Mutating a minibinder against an HD domain protein

The target is an HD domain-containing protein from Saprospirales. The site combines a helical stretch carrying tyrosines, leucines and an arginine with neighbouring loops that hold many charged and polar residues.

The target sequence: MTSAELHDLLQPENPLEASFLEDAEFRRGLVWGVPRYGHPEGTIWAHIIEVNENIDRLPIDEETRATLRIICWVHDTFKHIEDKSSPRDWTKHHGVYARNFLARYLDDELLLNVVELHDEAYYCWRLEHLYNRLGEGEARLQELREKVGEYWQLYYLFFKCDTSTGDKNPAPLVWFEETMPDIEVMHFVEDPGVLTRQ

The starting design, a 75-residue minibinder: VSTIKFSGSEEELQEFLRALREALARGDERDMAAIMEDFASNSPDWSDSTMDFIDELEDAFDDGDNDALLRLANQ

The predicted pose of the binder on its target:
């Protein structure tokens, strides 16, 4: 797909978002992926559209919305270069590549941590409930909370939007909302045109 | 004599990997998903290195990274 076609599909809303599309490696990442079990949308650019639709269904202010869109643009866009070796090398995780890309544009360390660790809550659920390592997933989730600090509510909102795509299992989100009493649980609205700004 | 079978024996792991390789060779994504879900849901108290390996398999499957999945499944 051409840069112009990606621009028309993804509709960047400000100069920062538009600048991501100027990067050739970022554009290669956007077109990666195929339709598959649990992810009928297939490609990264299609996933970004789905997540942005979910963001627009949250009753949030414009600053929060703009920040969630930035996370959305970058979070999965480097999966095409992720190294899935055993033993795992976390320095080659797509979250680290996404963090390093965004760091070229801004200095907000906690936001960069949110981007790097965007899959961590899912990994915590997997450890606790899929692998039956009881207490270990919860402990890891508390470590995540410390790493993202005051952006914990922002992290939650992104996790909610990201996990509510395709045919994804809702159990990780349900567990997160039930386990972490220090978040404001939000619900998607049906029509973003009727949202009351908060 | 009664033998207590610990979950996560090497035999169970190799049977899982064989079933996964066969489903992958057929391109049967629904069967791959069922095999992965069943194994993960019944995962034993594996060593940390084995859990890391299973974790990489789960990530490769979730991403649709069939080259990685095949490489891992042939271990």
């Amino acid at each position: 797909m051409t840069s112009a076609e990606l621009h028309d599909l993804l509709q960047p809303e400000n100069p920062l978002e538009a600048s991501f599309l100027e990067d050739a490696e970022f554009r290669r990442g956007l077109v990666w992926g195929v339709p598959r079990y649990g992810h009928p949308e297939g490609t990264i650019w299609a996933h970004i559209i789905e997540v942005n639709e979910n963001i627009d269904r949250l009753p949030i202010d414009e600053e929060t919305r703009a920040t969630l869109r930035i996370i959305c643009w970058v979070h999965d866009t480097f999966k095409h270069i992720e190294d899935k070796s055993s033993p795992r090398d976390w320095t080659k995780h797509h979250g680290v590549y996404a963090r390093n890309f965004l760091a070229r544009y801004l200095d907000d360390e906690l936001l960069l941590n949110v981007v790097e660790l965007h899959d961590e809550a899912y990994y915590c659920w997997r450890l606790e409930h899929l692998y039956n390592r009881l207490g270990e997933g919860e402990a890891r989730l508390q470590e995540l909370r410390e790493k993202v600090g005051e952006y914990w509510q922002l992290y939650y909102l992104f996790f909610k939007c990201d996990t509510s795509t395709g045919d994804k299992n809702p159990a990780p989100l349900v567990w997160f909302e039930e386990t972490m009493p220090d978040i404001e649980v939000m619900h998607f609205v049906e029509d973003p045109g009727v949202l009351t700004r908060q | 004599v009664s033998t207590i079978k610990f979950s996560g024996s090497e035999e169970e792991l190799q049977e899982f990997l064989r079933a996964l390789r066969e489903a992958l060779a057929r391109g049967d994504e629904r069967d791959m998903a069922a095999i992965m879900e069943d194994f993960a849901s019944n995962s034993p108290d594996w060593s940390d290195s084995t859990m890391d390996f299973i974790d990489e398999l789960e990530d490769a499957f979730d991403d649709g990274d069939n080259d990685a999945l095949l490489r891992l499944a042939n271990q």

All structures and changes in binding described here are computed predictions, with no measurement behind them. Each round mutates the best design so far, called the parent. At the start, the binder meets the target mainly through helix 3, with helices 2 and 4 also making contact.

Round 1 tries p.Asp59Gln/p.Gln75Arg, which ranks far worse. In the parent, Asp59 on helix 3 forms salt bridges with target Arg88 and Arg126, while the terminal Gln75 only grazes target Ser86. The variant cannot be placed reliably on the target. Losing a negative charge between arginines is a likely cause, though the mutations are not tested separately.

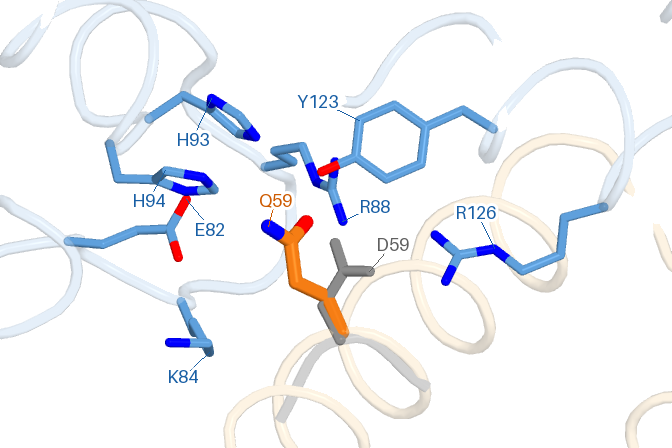
p.Asp59Gln laid onto the parent's pose, with the old side chain gray, the new one orange and target residues, including Arg88, Tyr123 and Arg126, blue. Throughout, dashed lines are the polar contacts of just the one model drawn; the text follows the consensus of the predictions, so the two can differ.

Round 2, p.Asp59Ser/p.Gly64Glu, also ranks far worse. Serine is too short and uncharged to replace the salt bridges of Asp59, and the loop residue Gly64, which brushes target Arg36, gives way to one with a more restricted backbone. Either change could explain why no dependable pose emerges.

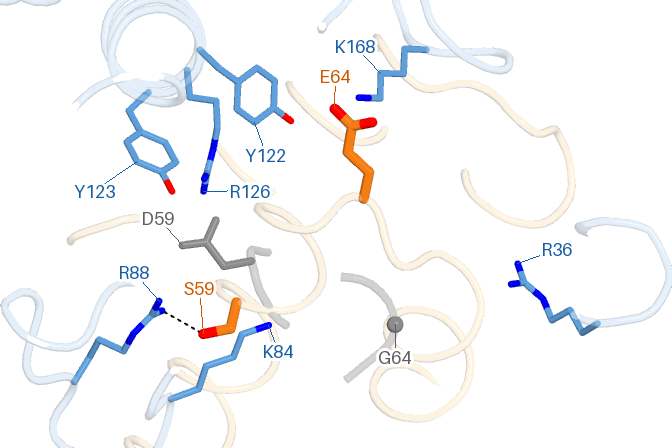
p.Asp59Ser/p.Gly64Glu, with target residues including Arg36, Arg88 and Arg126.

In round 3, p.Asp52Glu is expected to give a weaker binder. Asp52, on helix 3, has no consistent target contact in this parent, yet lengthening it by one carbon leaves the pose uncertain. The contacts do not explain this result.

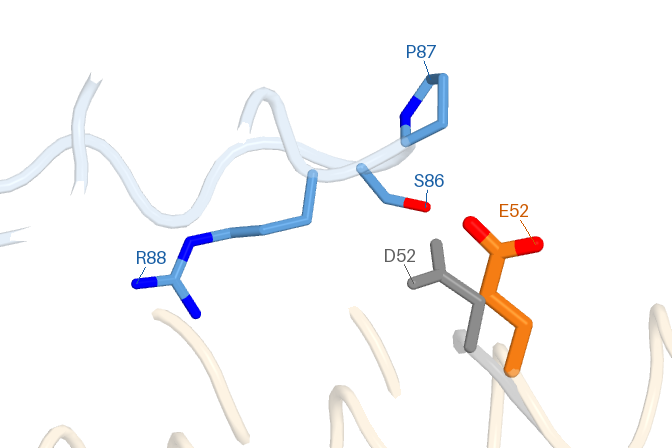
p.Asp52Glu beside target Ser86, Pro87 and Arg88.

Round 4 brings p.Glu29Tyr/p.Met51Ile, and the design ranks far better. On helix 2, Glu29 rests against target Arg36, whereas Tyr29 only skims target Tyr37. On helix 3, Ile51 keeps methionine's contact with target Tyr131 and also reaches target Arg133. A stiffer, branched hydrophobic side chain may fit this patch more snugly, but neither mutation can take the credit alone.

Elsewhere, binder Arg30 settles against target Tyr37, and binder Asp55 and Asp59 gain hydrogen bonds to target Arg88 and Tyr123, respectively. Binder Glu58 loses its contact with target Arg126. Both mutations are carried into the new parent.

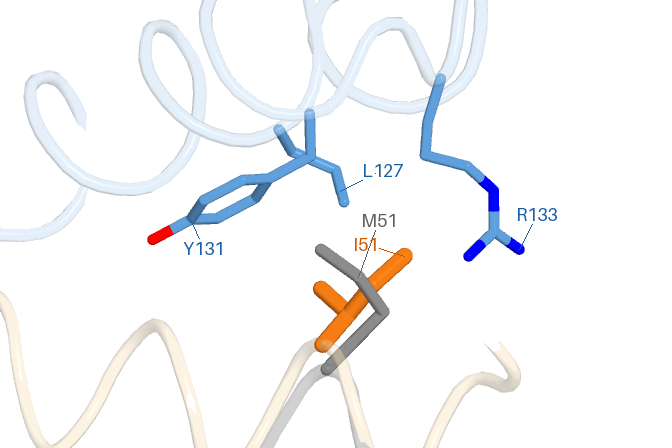
p.Met51Ile with target Leu127, Tyr131 and Arg133.

With p.Glu56Asp/p.Asp63Glu, round 5 ranks far worse. Both helix 3 mutations keep the charge and alter the reach. Glu56 lies against target Lys84 and forms a salt bridge with target Arg88; the shorter Asp56 instead hydrogen bonds to target Ser86. The longer Glu63 keeps its salt bridge to target Lys84 but loses the one to Lys79, and sits near the like charge of target Asp119 as well as Glu82. Where a charge lands seems to matter along with its sign.

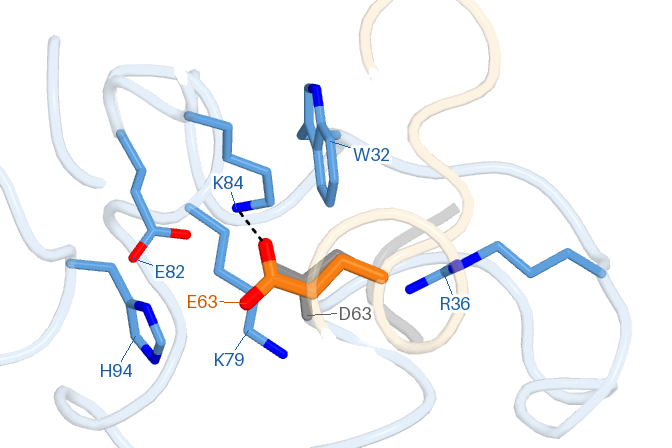
p.Asp63Glu among target residues including Trp32, Lys79, Glu82 and Lys84.

Round 6 tests p.Glu56Tyr/p.Leu72His, which is expected to be a much weaker binder. Tyr56 lies along target Lys84, Ser85 and Arg88 and hydrogen bonds to the Ser85 backbone, but cannot form a salt bridge. On helix 4, His72 turns leucine's glancing contact with that loop into a hydrogen bond to the Lys84 backbone and packing against Ser86. These additions may fail to repay the lost charge pair.

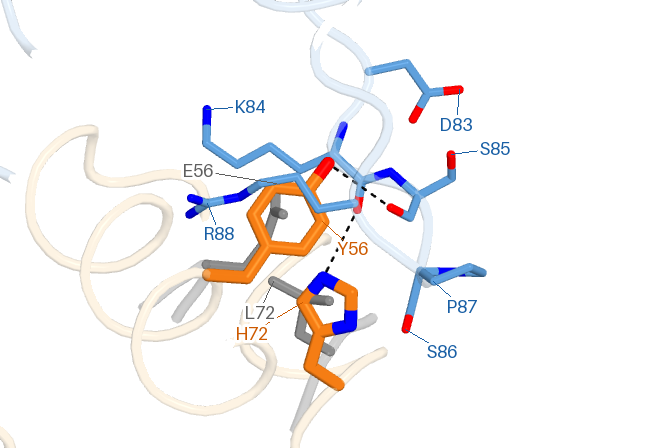
p.Glu56Tyr/p.Leu72His with the target loop from Asp83 to Arg88.

The round 7 variant, p.Asp55Glu/p.Gln75Met, ranks far worse. In the parent, Asp55 on helix 3 pairs with target Arg88 and Arg126 and hydrogen bonds to target Tyr131. Glu55 keeps the Arg126 bridge but loses Arg88 and the bond to Tyr131, and neighbouring binder Glu56 loses its own bridge to Arg88. Met75 gains packing against target Ser86. The longer acid plausibly disturbs a closely fitted network.

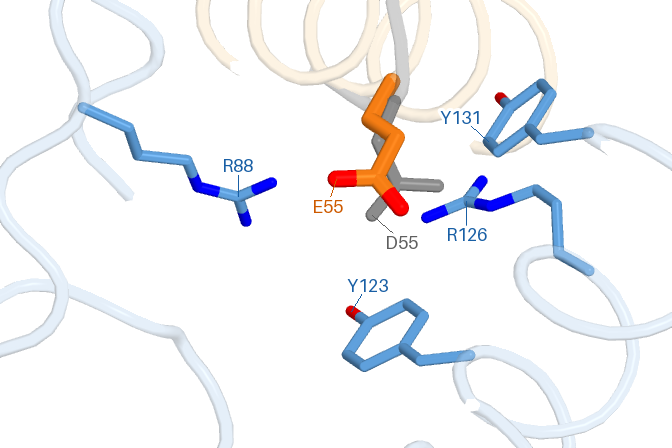
p.Asp55Glu with target Arg88, Tyr123, Arg126 and Tyr131.

Round 8 makes p.Asp62Lys, and the result ranks far worse. Asp62, late in helix 3, has backbone hydrogen bonds with target Arg36 and His39, a hydrogen bond to target Tyr122 and a salt bridge with target Arg126. Lysine would put a positive charge beside that arginine, which probably explains why the variant finds no convincing placement.

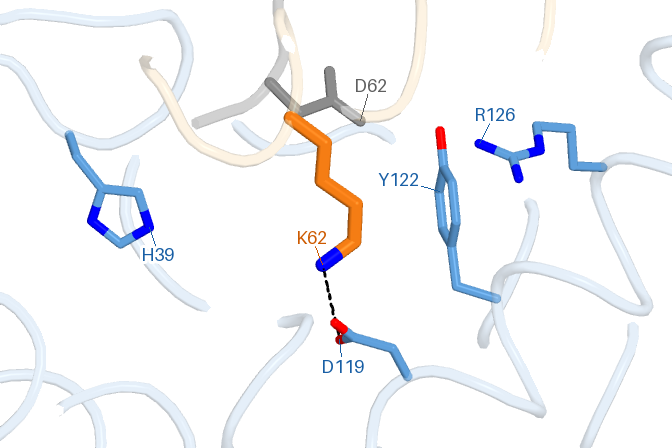
p.Asp62Lys with target His39, Asp119, Tyr122 and Arg126.

In round 9, p.Asp55Asn/p.Ala68Gln is expected to make a far weaker binder. Asn55 hydrogen bonds to target Arg126 and Tyr131 and touches target Trp90, but its neutral amide forms no salt bridges. Gln68, on helix 4, stays against target Lys84 and adds a bond to its backbone. Since asparagine nearly matches aspartate in shape, the missing charge is a reasonable suspect, though Gln68 may contribute.

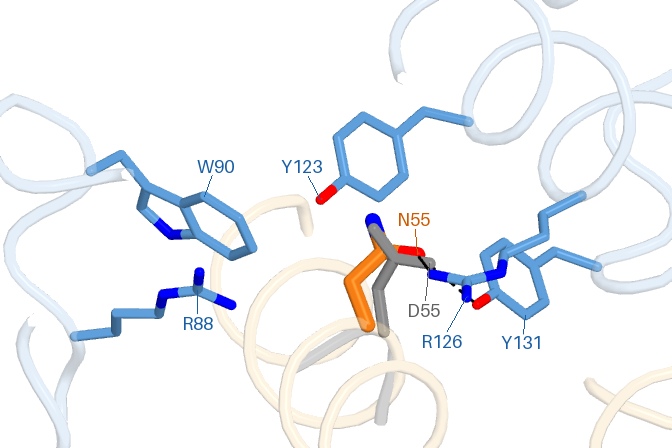
p.Asp55Asn with target residues including Arg88, Trp90, Arg126 and Tyr131.

Round 10, p.Ser41Arg, ranks about the same, and the parent stays. Ser41 on helix 2 has no stable target contact here, and arginine only brushes target Leu130 and Asn132, apparently adding little. The hydrogen bond this parent makes from Asp52 to the target Arg88 backbone disappears, which suggests it is dispensable.

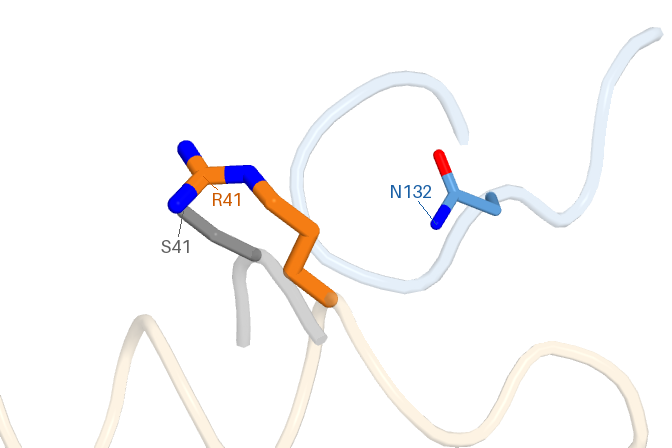
p.Ser41Arg near target Asn132.

Round 11 introduces p.Ala68Leu and ranks far worse. The methyl group of Ala68 sits against target Lys84, a residue that also pairs with binder Asp63. With leucine, the complex has no trustworthy pose, perhaps because the added bulk crowds that lysine.

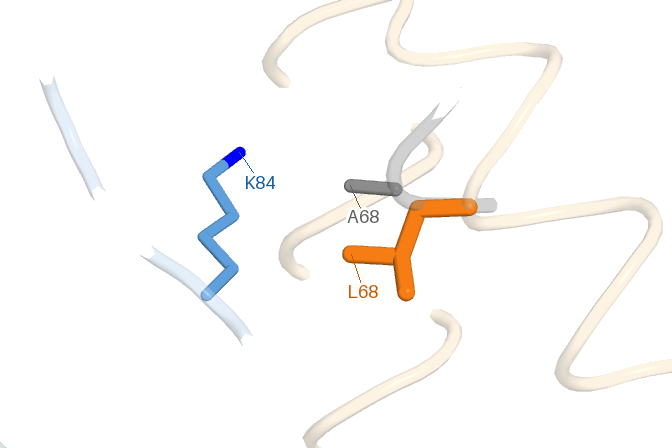
p.Ala68Leu beside target Lys84.

From p.Ala60Phe in round 12, a much weaker binder is expected. Ala60 touches the same target Lys84, this time from helix 3, and again the variant's placement is uncertain. There seems to be little room around this lysine for a large hydrophobic group.

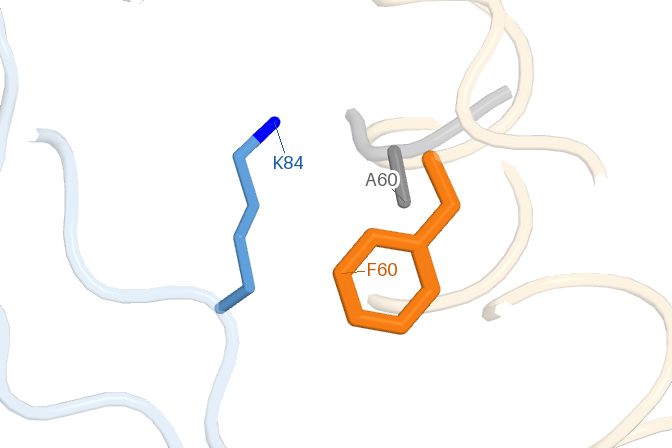
p.Ala60Phe beside target Lys84.

Round 13 tries p.Asp55His, which ranks far worse. The ring contacts target Trp90 and Tyr123 and hydrogen bonds to target Arg126 and Tyr131, but aspartate's salt bridges are gone. This mutation isolates position 55. Together with the glutamate and asparagine variants, it suggests a need for both negative charge and short reach.

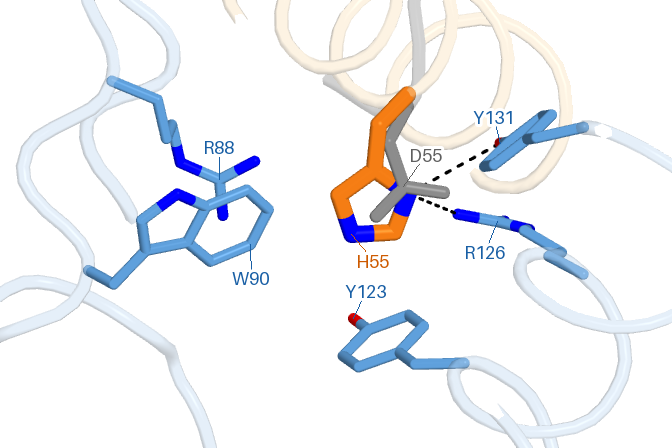
p.Asp55His with target Arg88, Trp90, Tyr123, Arg126 and Tyr131.

In round 14, p.Ala33Leu leaves the ranking essentially unchanged and is not kept. Either side chain at this helix 2 position rests on target Tyr37. Binder Glu37 and Ala40 gain contacts with target Leu130 and Tyr131, respectively, to no evident benefit. Unlike the alanines facing target Lys84, this one appears to have room to spare.

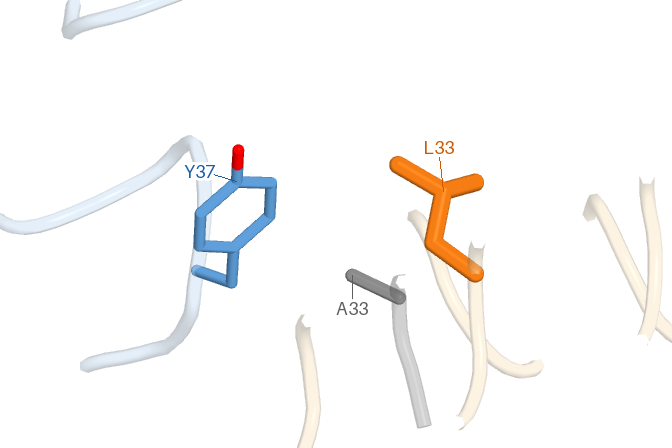
p.Ala33Leu beside target Tyr37.

Round 15 combines p.Asp59Phe/p.Asp63Tyr and ranks far worse. In the parent, Asp59 pairs with target Arg88 and Arg126, and Asp63 with target Lys79 and Lys84. No reliable pose is found for the variant. Aromatic rings remove both charges and add bulk, a likely mismatch for this basic surface.

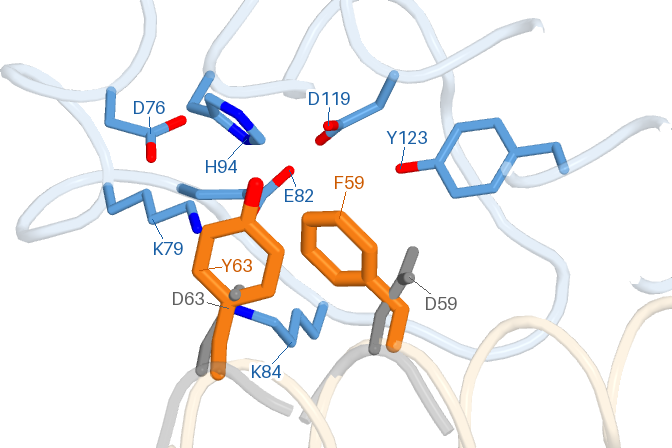
p.Asp59Phe/p.Asp63Tyr laid onto the parent's pose, with target residues including Lys79, Lys84 and Tyr123.

Round 16 makes p.Trp46Leu, which ranks better and becomes the parent. The position lies in the loop before helix 3, and both side chains make only faint contact with target Arg133. The contacts offer no explanation, although a smaller residue might let the binder's own loop settle more easily.

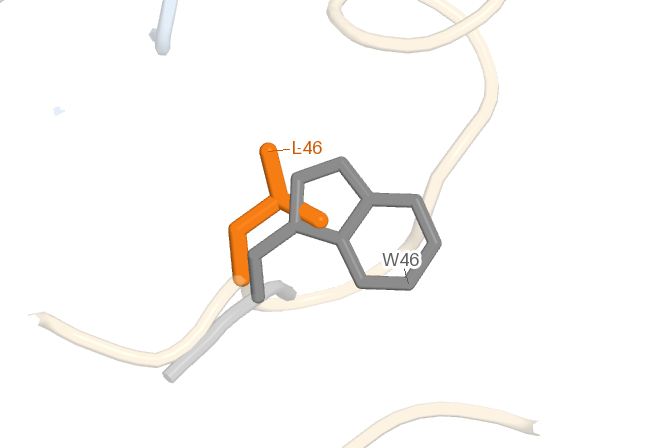
p.Trp46Leu, with no target residue close enough to be drawn.

In round 17, p.Glu58Leu is expected to give a stronger binder and is kept. In this parent, Glu58 on helix 3 lies against target Arg126 and Leu130 without forming a salt bridge; Leu58 contacts just Arg126. Leucine may suit a position that only packs, while removing an unpaired charge from a very acidic helix. Binder Asp55 gains a backbone hydrogen bond with target Tyr131 but loses its salt bridge to target Arg88, so that bridge alone seems not to be essential. Hydrogen bonds from binder Asp52 to target Arg88 and from binder Asp63 to target Arg36 also go.

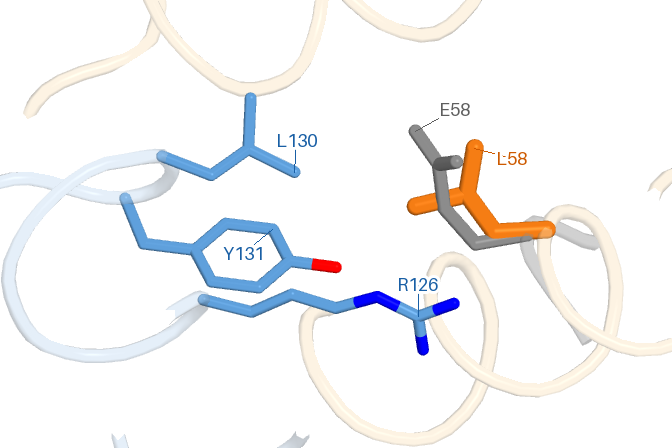
p.Glu58Leu with target Arg126, Leu130 and Tyr131.

The best design overall carries p.Glu29Tyr/p.Trp46Leu/p.Met51Ile/p.Glu58Leu. It ranks far better than the start, and its interface is predicted with confidence.

Its sequence: VSTIKFSGSEEELQEFLRALREALARGDYRDMAAIMEDFASNSPDLSDSTIDFIDELLDAFDDGDNDALLRLANQ

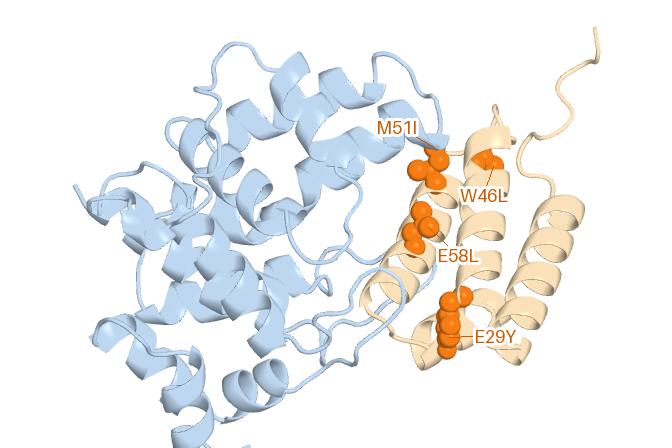
The final complex, with the target pale blue, the binder pale orange and side chains that differ from the start as orange spheres.

For this target, the predictions favor a precisely spaced acidic face on helix 3. Binder Asp55, Asp59 and Asp62 gather around target Arg126, binder Glu56 and Asp59 hold target Arg88, and binder Asp63 pairs with target Lys79 and Lys84. The evidence is most direct for positions 55 and 62, since the others change only in pairs. Every variant that neutralizes, reverses or resizes one of these acids ranks far worse, even when it gains other contacts.

Beside that face, the predictions favor medium-sized hydrophobic residues: Leu58 against target Arg126, Leu46 in the loop, which touches target Tyr131 in the final model, and Ile51 against target Tyr131 and Arg133, tested only together with binder Tyr29. Larger side chains at binder positions 33 and 41 are tolerated without predicted gain. Positions 60 and 68, which face target Lys84, fare best as alanine, and bulky replacements there are to be avoided.